# Fitting a nanobody to a bacterial Fe-S oxidoreductase

A tryptophan sits on a helix of the target, a bacterial Fe-S oxidoreductase, with glutamates and aliphatic side chains nearby. All structures and binding effects described here are computed, not measured.

Target sequence: MGKTEIHFPGLDQLFEVYADLERQVAELKRGAGIECLRRCTFCCATSKFVEASIFEMLPLSLHFWEEGRGQETLEKLEGIHPDAPCILLNPNVPDELSGGCSYYRFRPLVCRLFGFSATVDTNGKPSIALCAPLKELDSGVSERVNKKIRKDLSFPLMTDFSRKVAMIHPPLGEEKYPINIALWEALELVRQKIHFSKTGRRKT

Starting nanobody: QVQLVESGGGLVQAGGSLRLSCAASGFTVSKKSMAWYRQAPGKEREWVAAIGWYTGSTKYADSVKGRFTISRDNAKNTVYLQMNSLKPEDTAVYYCYVYGRDGYWGQGTQVTVSA

Here is the predicted structure of the unmutated complex.
């Protein structure tokens, strides 16, 4: 009986934000002539500081509970150090999936923007923060991208997208946590809502 | 502006108990996931326990599961670590940690468990 009765307001808007982000990343890549290495796992394998809000982890958490893997995943997370690499990392992921992420379509903001993020200083000057593999392939790439985004090439800002997510669901979307902690909280939240749904039905 | 002040450490015999406190200022503990870490001399800092801000769910390292309990008191803006059945290998400086964009450590409190 594999339909979810659990609903969280704003998930459709979250995926609209993701779609907008993906379009902006694609435009940056095209305009700057940059692309991720095929099967690159750098960001998932080396970044223990990958952070997400609880809200961003809700789609994956719902998926885990719908597929009967929610409890198994919670148990896996109970013994894991909060600074451990993302538990979704699987180096044997098929080549259709970029990097080593087992659940690529459920990635939070940071995973969609990693390696193509810009920051803006107090004077409004943007600077690109490309990942190490891209900089190793082309030592001048950061300077060339910076020249383009400082002139007229559109670029996504993590802070803008984080604000958009927070505005959809302020209680769950405002604060960021290491991804394993955010997933833990989201899984527990879905579990609690499943429990209350069953209890509420029986109460009446 | 964020401060975490640990207290409650000390010397205790094996099998004994201690309760550590982490008083927070500059943020509300009910809005942040928090953890305890520890560092024994000559070793790397290791995670001990965590408590989720929204659900209140708790997690523990295998080495302390069943013996330690993390909790919080929102009215006192304080997180606790109740440590029971202490062993000499629990001897360490215990640090409170708050998760977030920048993360913050407390100054630590010494726990020494004698044989």
């Amino acid at each position: 009986m594999g339909k979810t009765e659990i609903h969280f307001p704003g998930l459709d808007q979250l995926f609209e934000v993701y779609a907008d982000l993906e379009r902006q990343v694609a435009e940056l890549k095209r305009g700057a002539g940059i692309e991720c290495l095929r099967r690159c796992t750098f960001c998932c394998a080396t970044s223990k500081f990958v952070e997400a809000s609880i809200f961003e982890m809700l789609p994956l958490s719902l998926h885990f509970w719908e597929e009967g893997r929610g409890q198994e995943t919670l148990e896996k997370l109970e013994g894991i150090h909060p600074d451990a690499p993302c538990i979704l990392l699987n180096p044997n992921v098929p080549d259709e999936l970029s990097g080593g992420c087992s659940y690529y379509r459920f990635r939070p903001l940071v995973c969609r923007l990693f390696g193509f993020s810009a920051t803006v200083d107090t004077n409004g000057k943007p600077s690109i923060a490309l990942c190490a593999p891209l900089k190793e392939l082309d030592s001048g790439v950061s300077e060339r991208v910076n020249k383009k985004i400082r002139k007229d090439l559109s670029f996504p800002l993590m802070t803008d997208f984080s604000r958009k997510v927070a505005m959809i669901h302020p209680p769950l979307g405002e604060e960021k946590y290491p991804i394993n902690i955010a997933l833990w909280e989201a899984l527990e939240l879905v579990r609690q809502k499943i429990h209350f749904s069953k209890t509420g039905r029986r109460k009446t | 502006q964020v401060q975490l002040v640990e207290s409650g450490g000390g010397l205790v015999q094996a099998g004994g108990s201690l309760r550590l406190s982490c008083a927070a200022s500059g943020f509300t503990v009910s809005k942040k996931s928090m953890a305890w870490y520890r560092q024994a001399p000559g070793k790397e800092r290791e995670w001990v326990a965590a408590i989720g801000w929204y659900t209140g769910s708790t997690k523990y390292a295998d080495s302390v599961k069943g013996r330690f309990t993390i909790s919080r008191d929102n009215a006192k803006n304080t997180v606790y670590l109740q440590m029971n059945s202490l062993k000499p290998e629990d001897t360490a400086v215990y640090y409170c940690y708050v998760y977030g964009r920048d993360g913050y450590w407390g100054q630590g409190t010494q726990v020494t468990v004698s044989a």

Residues are numbered sequentially along each chain, not by an antibody scheme. Each variant alters the binder and is compared with the working design, the best so far.

## Phenylalanine in place of both Tyr54 and Tyr99

Problem: True or false: these substitutions would cost some binding.

Solution: False; predicted binding increases, and both carry forward. In CDR2, position 54 still rests against target Leu172 and Leu189. In CDR3, position 99 keeps target Ile181 and trades Pro82 for Tyr177. Shedding hydroxyls may suit these largely nonpolar neighbors, though neither substitution is tested alone.

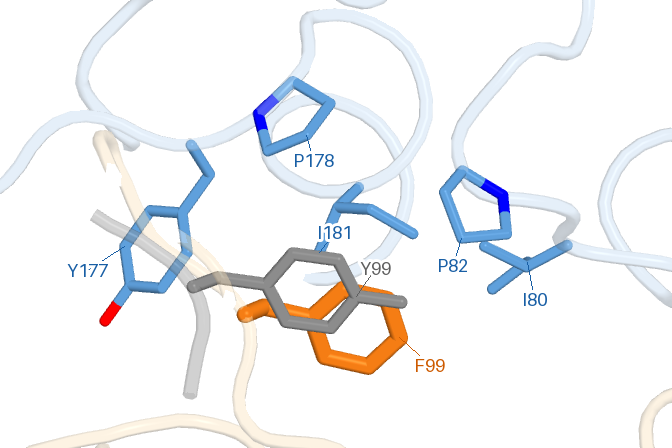
Phenylalanine (orange) in place of Tyr99 (gray), with target Pro82, Tyr177 and Ile181 (blue). In every panel, a dashed line is a polar contact in that particular model; the discussion ignores those that don't recur across predictions.

## Leucine in place of Gly52, phenylalanine in place of Trp53

Problem: Does this CDR2 pair leave affinity intact?

Solution: Predicted affinity actually increases, and both are kept. Leu52 lies against target Trp184, Glu185 and Glu188, apparently filling space that glycine leaves empty. Phe53 gives up target Pro171 and a hydrogen bond to Tyr177, but keeps its backbone bond to Glu185. Binder Lys59 gains a salt bridge to target Glu188.

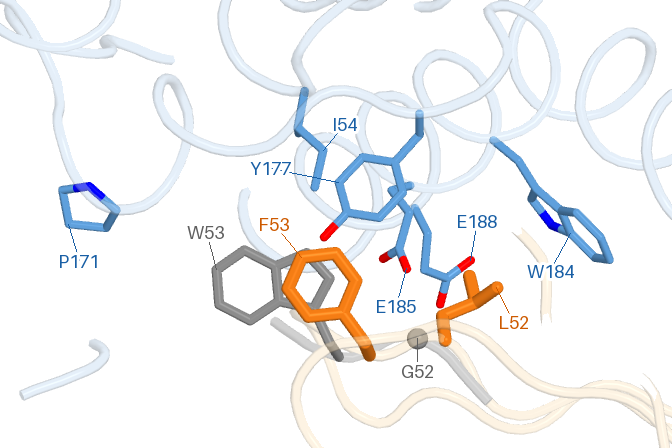
Leucine in place of Gly52 and phenylalanine in place of Trp53, with target Tyr177, Trp184 and Glu185.

## Tyrosine in place of Phe54, leucine in place of Phe99

Problem: Assess whether these substitutions damage binding.

Solution: They do; modelled binding suffers badly. Tyr54 keeps the same partners, but Leu99 loses target Ile181 and only grazes Tyr177. That loss may matter, although the restored hydroxyl could also contribute.

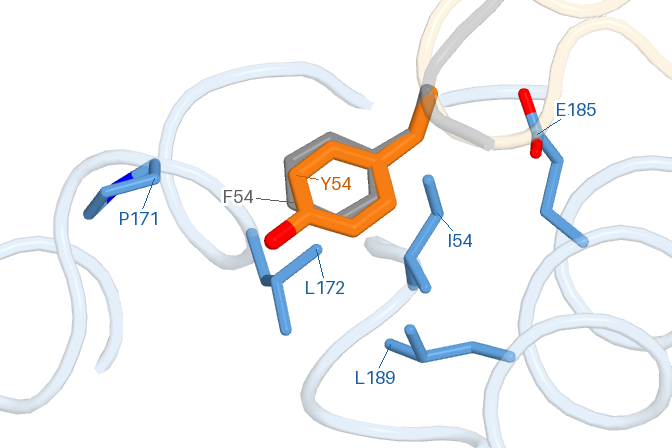
Tyrosine in place of Phe54, with target Leu172 and Leu189.

## Methionine in place of Phe99

Problem: True or false: this substitution would cost some binding.

Solution: False; predicted binding is retained. Methionine still reaches target Ile181, suggesting that a ring is optional here. With no clear gain, Phe99 stays.

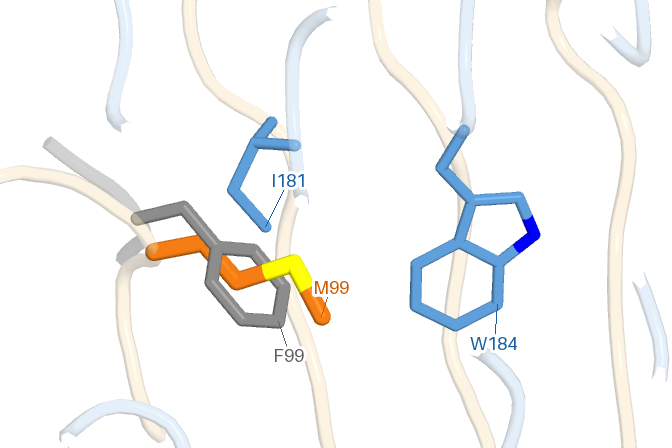
Methionine in place of Phe99, with target Ile181 and Trp184.

## Leucine in place of Phe99, tyrosine in place of Arg101

Problem: Does this CDR3 pair leave affinity intact?

Solution: No, predicted affinity drops sharply. Phe99 and Arg101 meet target Ile181 and Glu51, respectively, but the variant cannot be placed reliably, so its contacts are unknown. Leu99 is again suspect, though never isolated.

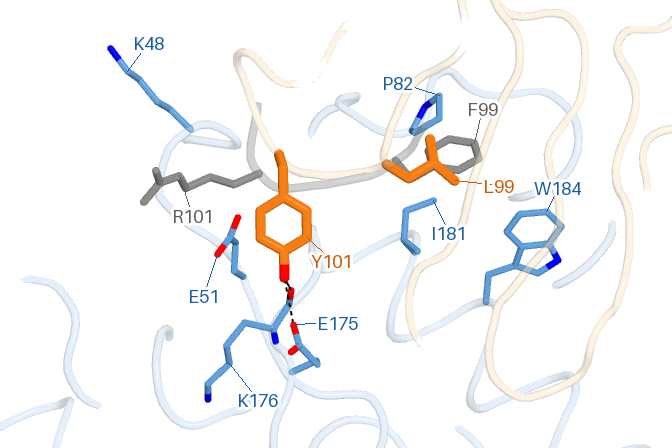
Leucine in place of Phe99 and tyrosine in place of Arg101, with target Glu51 and Ile181.

## Tryptophan in place of Ala50

Problem: Assess whether this substitution damages binding.

Solution: It does; computed binding suffers greatly, and no dependable complex emerges. Ala50 in CDR2 already touches target Trp184, so an indole probably lacks room.

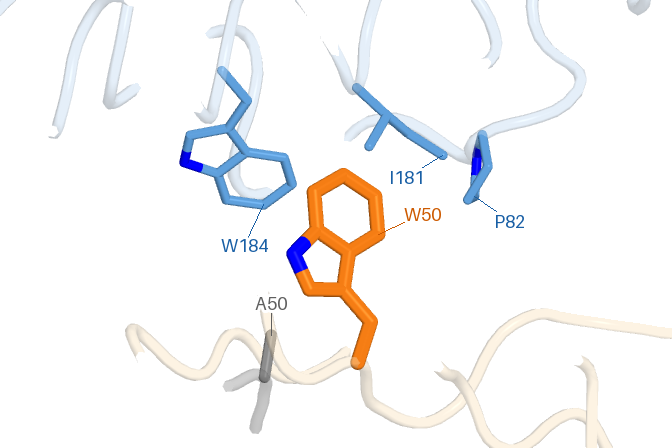
Tryptophan in place of Ala50, with target Ile181 and Trp184.

## Glutamate in place of Leu52

Problem: True or false: this substitution would cost some binding.

Solution: True, much of the predicted binding is lost, and the binder's placement becomes uncertain. Leu52 sits beside target Glu185 and Glu188, which would probably repel another carboxylate.

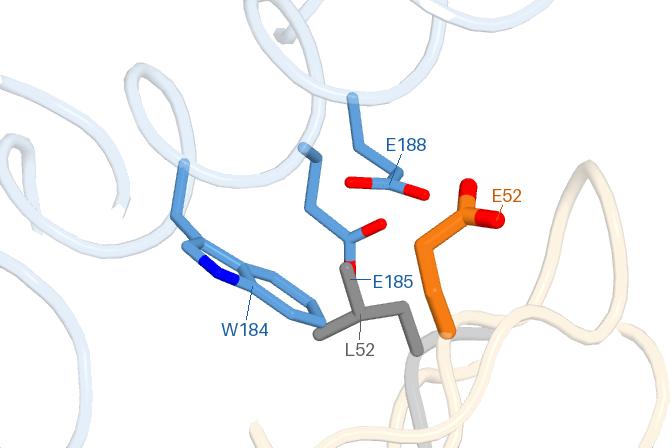
Glutamate in place of Leu52, with target Trp184, Glu185 and Glu188.

## Isoleucine in place of Lys31, tyrosine in place of Leu52

Problem: Does this pair leave affinity intact?

Solution: No, expected affinity falls steeply, with no trustworthy bound arrangement. Lys31 in CDR1 bonds to target Tyr177 through its backbone, as isoleucine could. Crowding of tyrosine against the target's Trp184 helix seems the likelier cause.

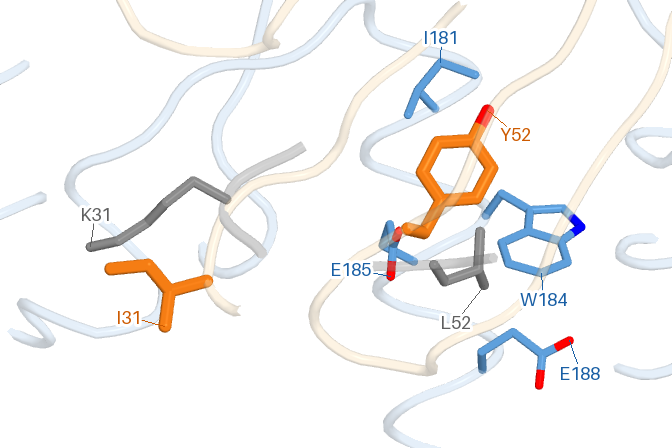
Isoleucine in place of Lys31 and tyrosine in place of Leu52, with target Trp184, Glu185 and Glu188.

## Glutamate in place of Thr55, phenylalanine in place of Tyr97

Problem: Assess whether these substitutions damage binding.

Solution: They do; predicted binding suffers. In CDR2, Thr55 contacts target Glu188, Leu189 and Gln192, whereas Glu55 merely brushes Gln192. Binder Ser57 also loses its hydrogen bond to target Glu188. Phe97 in CDR3 retains target Pro82, so charge repulsion at position 55 is the more plausible explanation.

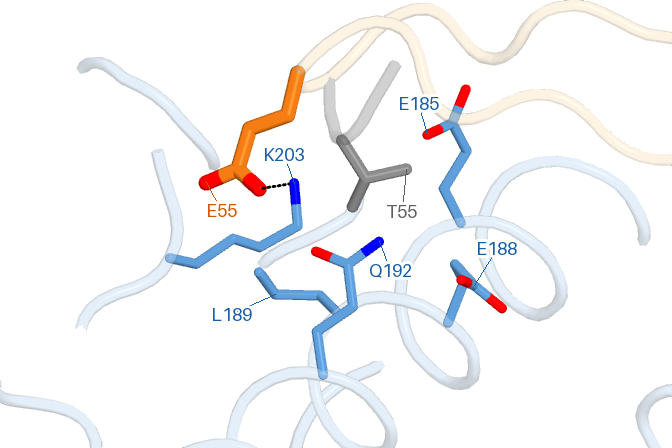
Glutamate in place of Thr55, with target Glu188, Leu189 and Gln192.

## Asparagine in place of Leu52, methionine in place of Thr55

Problem: True or false: this pair would cost some binding.

Solution: True, the predicted loss is large, and the complex is too uncertain to interpret. Both original residues lean on the target helix around Glu188. Polarity at 52, extra length at 55, or both may spoil the fit.

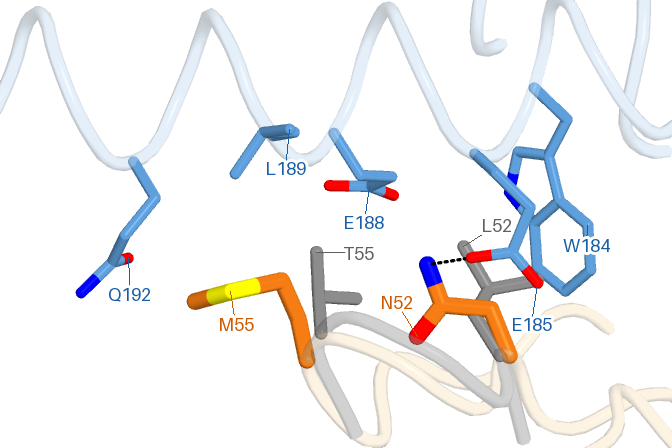
Asparagine in place of Leu52 and methionine in place of Thr55, with target Trp184, Glu188 and Leu189.

## Lysine in place of Gly100

Problem: Does this CDR3 substitution leave affinity intact?

Solution: Computed affinity actually rises, and Lys100 joins the working design. Glycine only skims target Pro178; lysine skims both Pro178 and Glu51. Attraction to that glutamate is possible, but such faint contacts do not explain the gain.

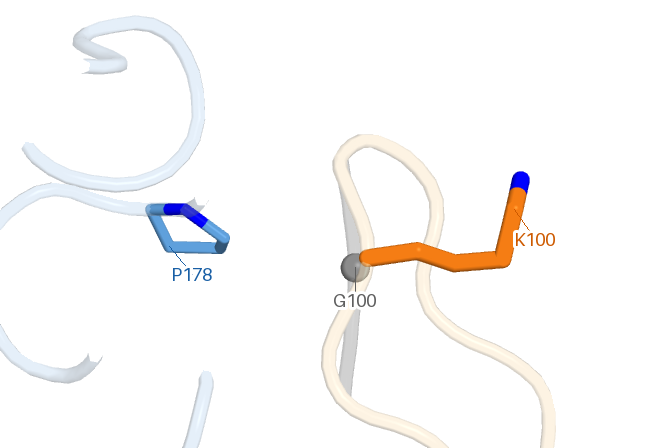
Lysine in place of Gly100, with target Pro178.

## Methionine in place of Lys32

Problem: Assess whether this CDR1 substitution damages binding.

Solution: It does; modelled binding weakens. A salt bridge to target Glu175 gives way to packing against Tyr177, apparently a poor exchange.

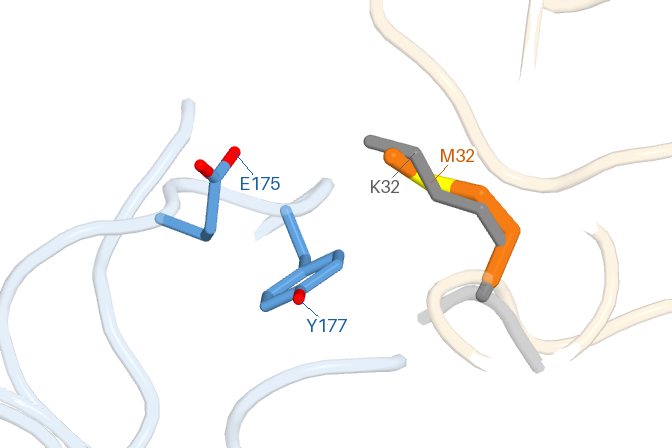
Methionine in place of Lys32, with target Glu175 and Tyr177.

## Valine in place of Leu52

Problem: True or false: this substitution would cost some binding.

Solution: True, predicted binding falls heavily. Valine keeps target Trp184 and Glu185 but misses Glu188. Binder Ser57 also loses target Glu188, and binder Thr55 loses target Leu189. Leucine's reach may help seat this whole stretch of CDR2.

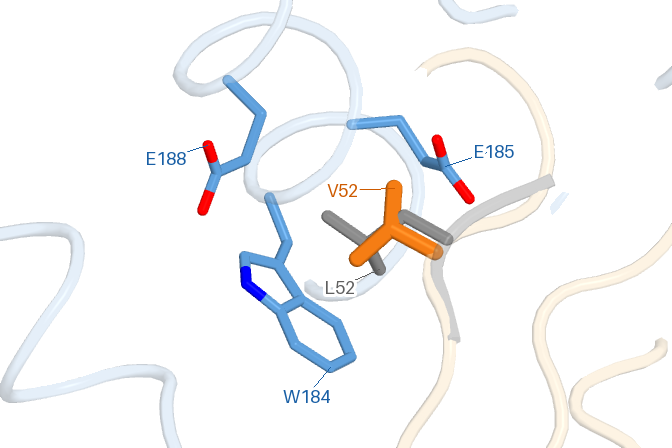
Valine in place of Leu52, with target Trp184, Glu185 and Glu188.

## Valine in place of Phe54

Problem: Does this substitution leave affinity intact?

Solution: Predicted affinity actually increases, and Val54 is adopted. It retains target Leu172 and Leu189 while adding packing and a backbone hydrogen bond with Glu185. The smaller side chain may let the loop settle closer.

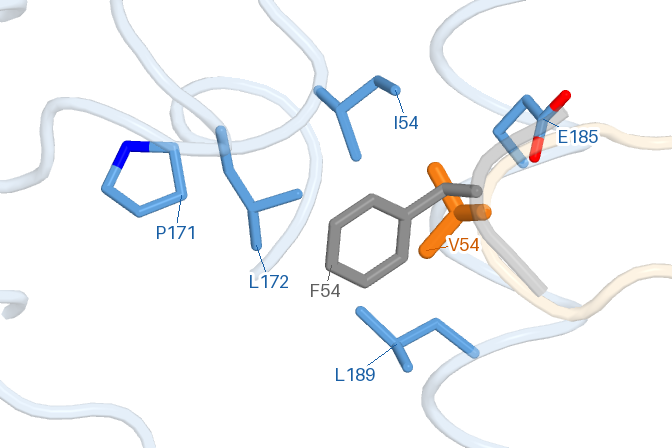
Valine in place of Phe54, with target Leu172, Glu185 and Leu189.

## Glutamine in place of Lys31, valine in place of Ala50

Problem: Assess whether these substitutions damage binding.

Solution: They don't; computed binding is stable. Gln31 preserves the backbone bond to target Tyr177, and Val50 still meets target Trp184. Neither is carried forward.

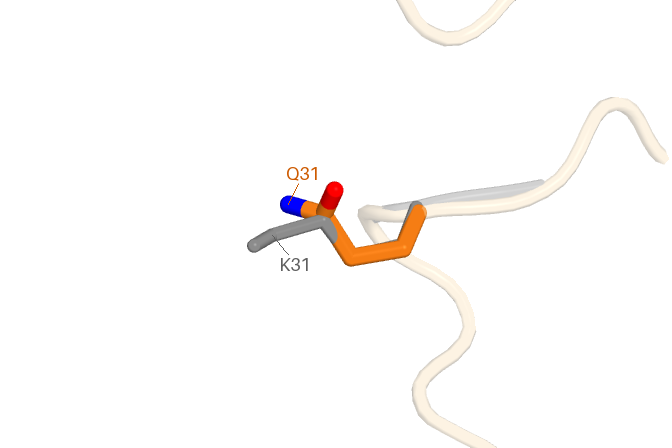
Glutamine in place of Lys31, with no target residue near enough to draw.

## Asparagine in place of Thr55, methionine in place of Phe99

Problem: True or false: this pair would cost some binding.

Solution: True, much predicted binding is lost. Asn55 hydrogen-bonds to target Gln192 but leaves Glu188 and Leu189, while binder Val54 loses target Leu172. Met99 keeps target Ile181 and is tolerated alone in an earlier variant, which points toward Asn55.

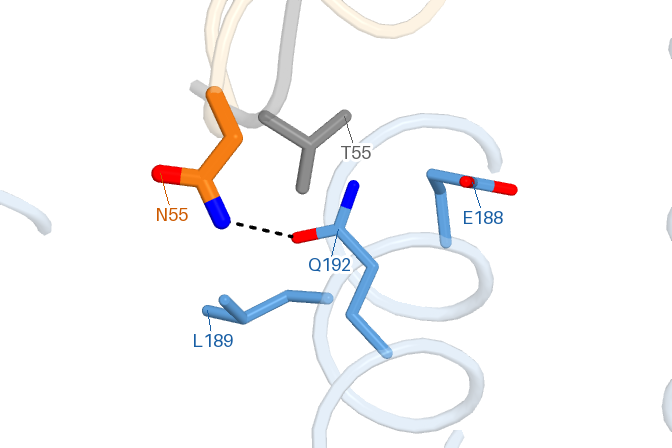
Asparagine in place of Thr55, with target Glu188, Leu189 and Gln192.

## Tryptophan in place of Ala50, asparagine in place of Thr55

Problem: Does this pair leave affinity intact?

Solution: No, expected affinity plunges, and no reliable placement emerges. Trp50, already harmful alone, probably crowds target Trp184. Asn55 may also forfeit threonine's packing along that helix.

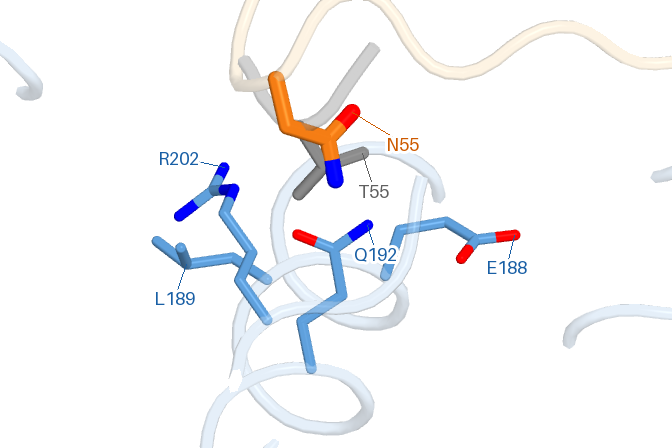
Asparagine in place of Thr55, with target Glu188, Leu189 and Gln192.

## The resulting design

The best design overall has leucine in place of Gly52, phenylalanine in place of Trp53, valine in place of Tyr54, phenylalanine in place of Tyr99 and lysine in place of Gly100. It is predicted to bind far better than the starting nanobody, with a confidently modelled interface.

Final sequence: QVQLVESGGGLVQAGGSLRLSCAASGFTVSKKSMAWYRQAPGKEREWVAAILFVTGSTKYADSVKGRFTISRDNAKNTVYLQMNSLKPEDTAVYYCYVFKRDGYWGQGTQVTVSA

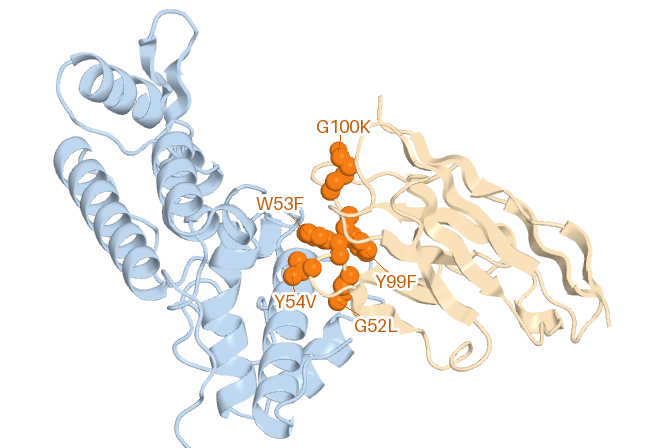
The final complex, with the target pale blue, the binder pale orange and the changed side chains as orange spheres.

## What this target wants

The predictions favor a CDR2 fitted closely to the target helix bearing Trp184, Glu185, Glu188 and Leu189. On the binder, that means a small side chain at 50, leucine at 52, an aromatic at 53, compact nonpolar valine at 54 and threonine at 55. Elsewhere, they favor phenylalanine or methionine at 99 against target Ile181, lysine at 32 paired with target Glu175, and, for less clear reasons, lysine at 100.

The predictions argue against tryptophan at 50, a shorter or acidic replacement for Leu52, and giving up the Lys32 salt bridge. Variants with tyrosine or asparagine at 52, leucine at 99, or glutamate, asparagine or methionine at 55 also fare poorly, though that evidence comes only from paired substitutions.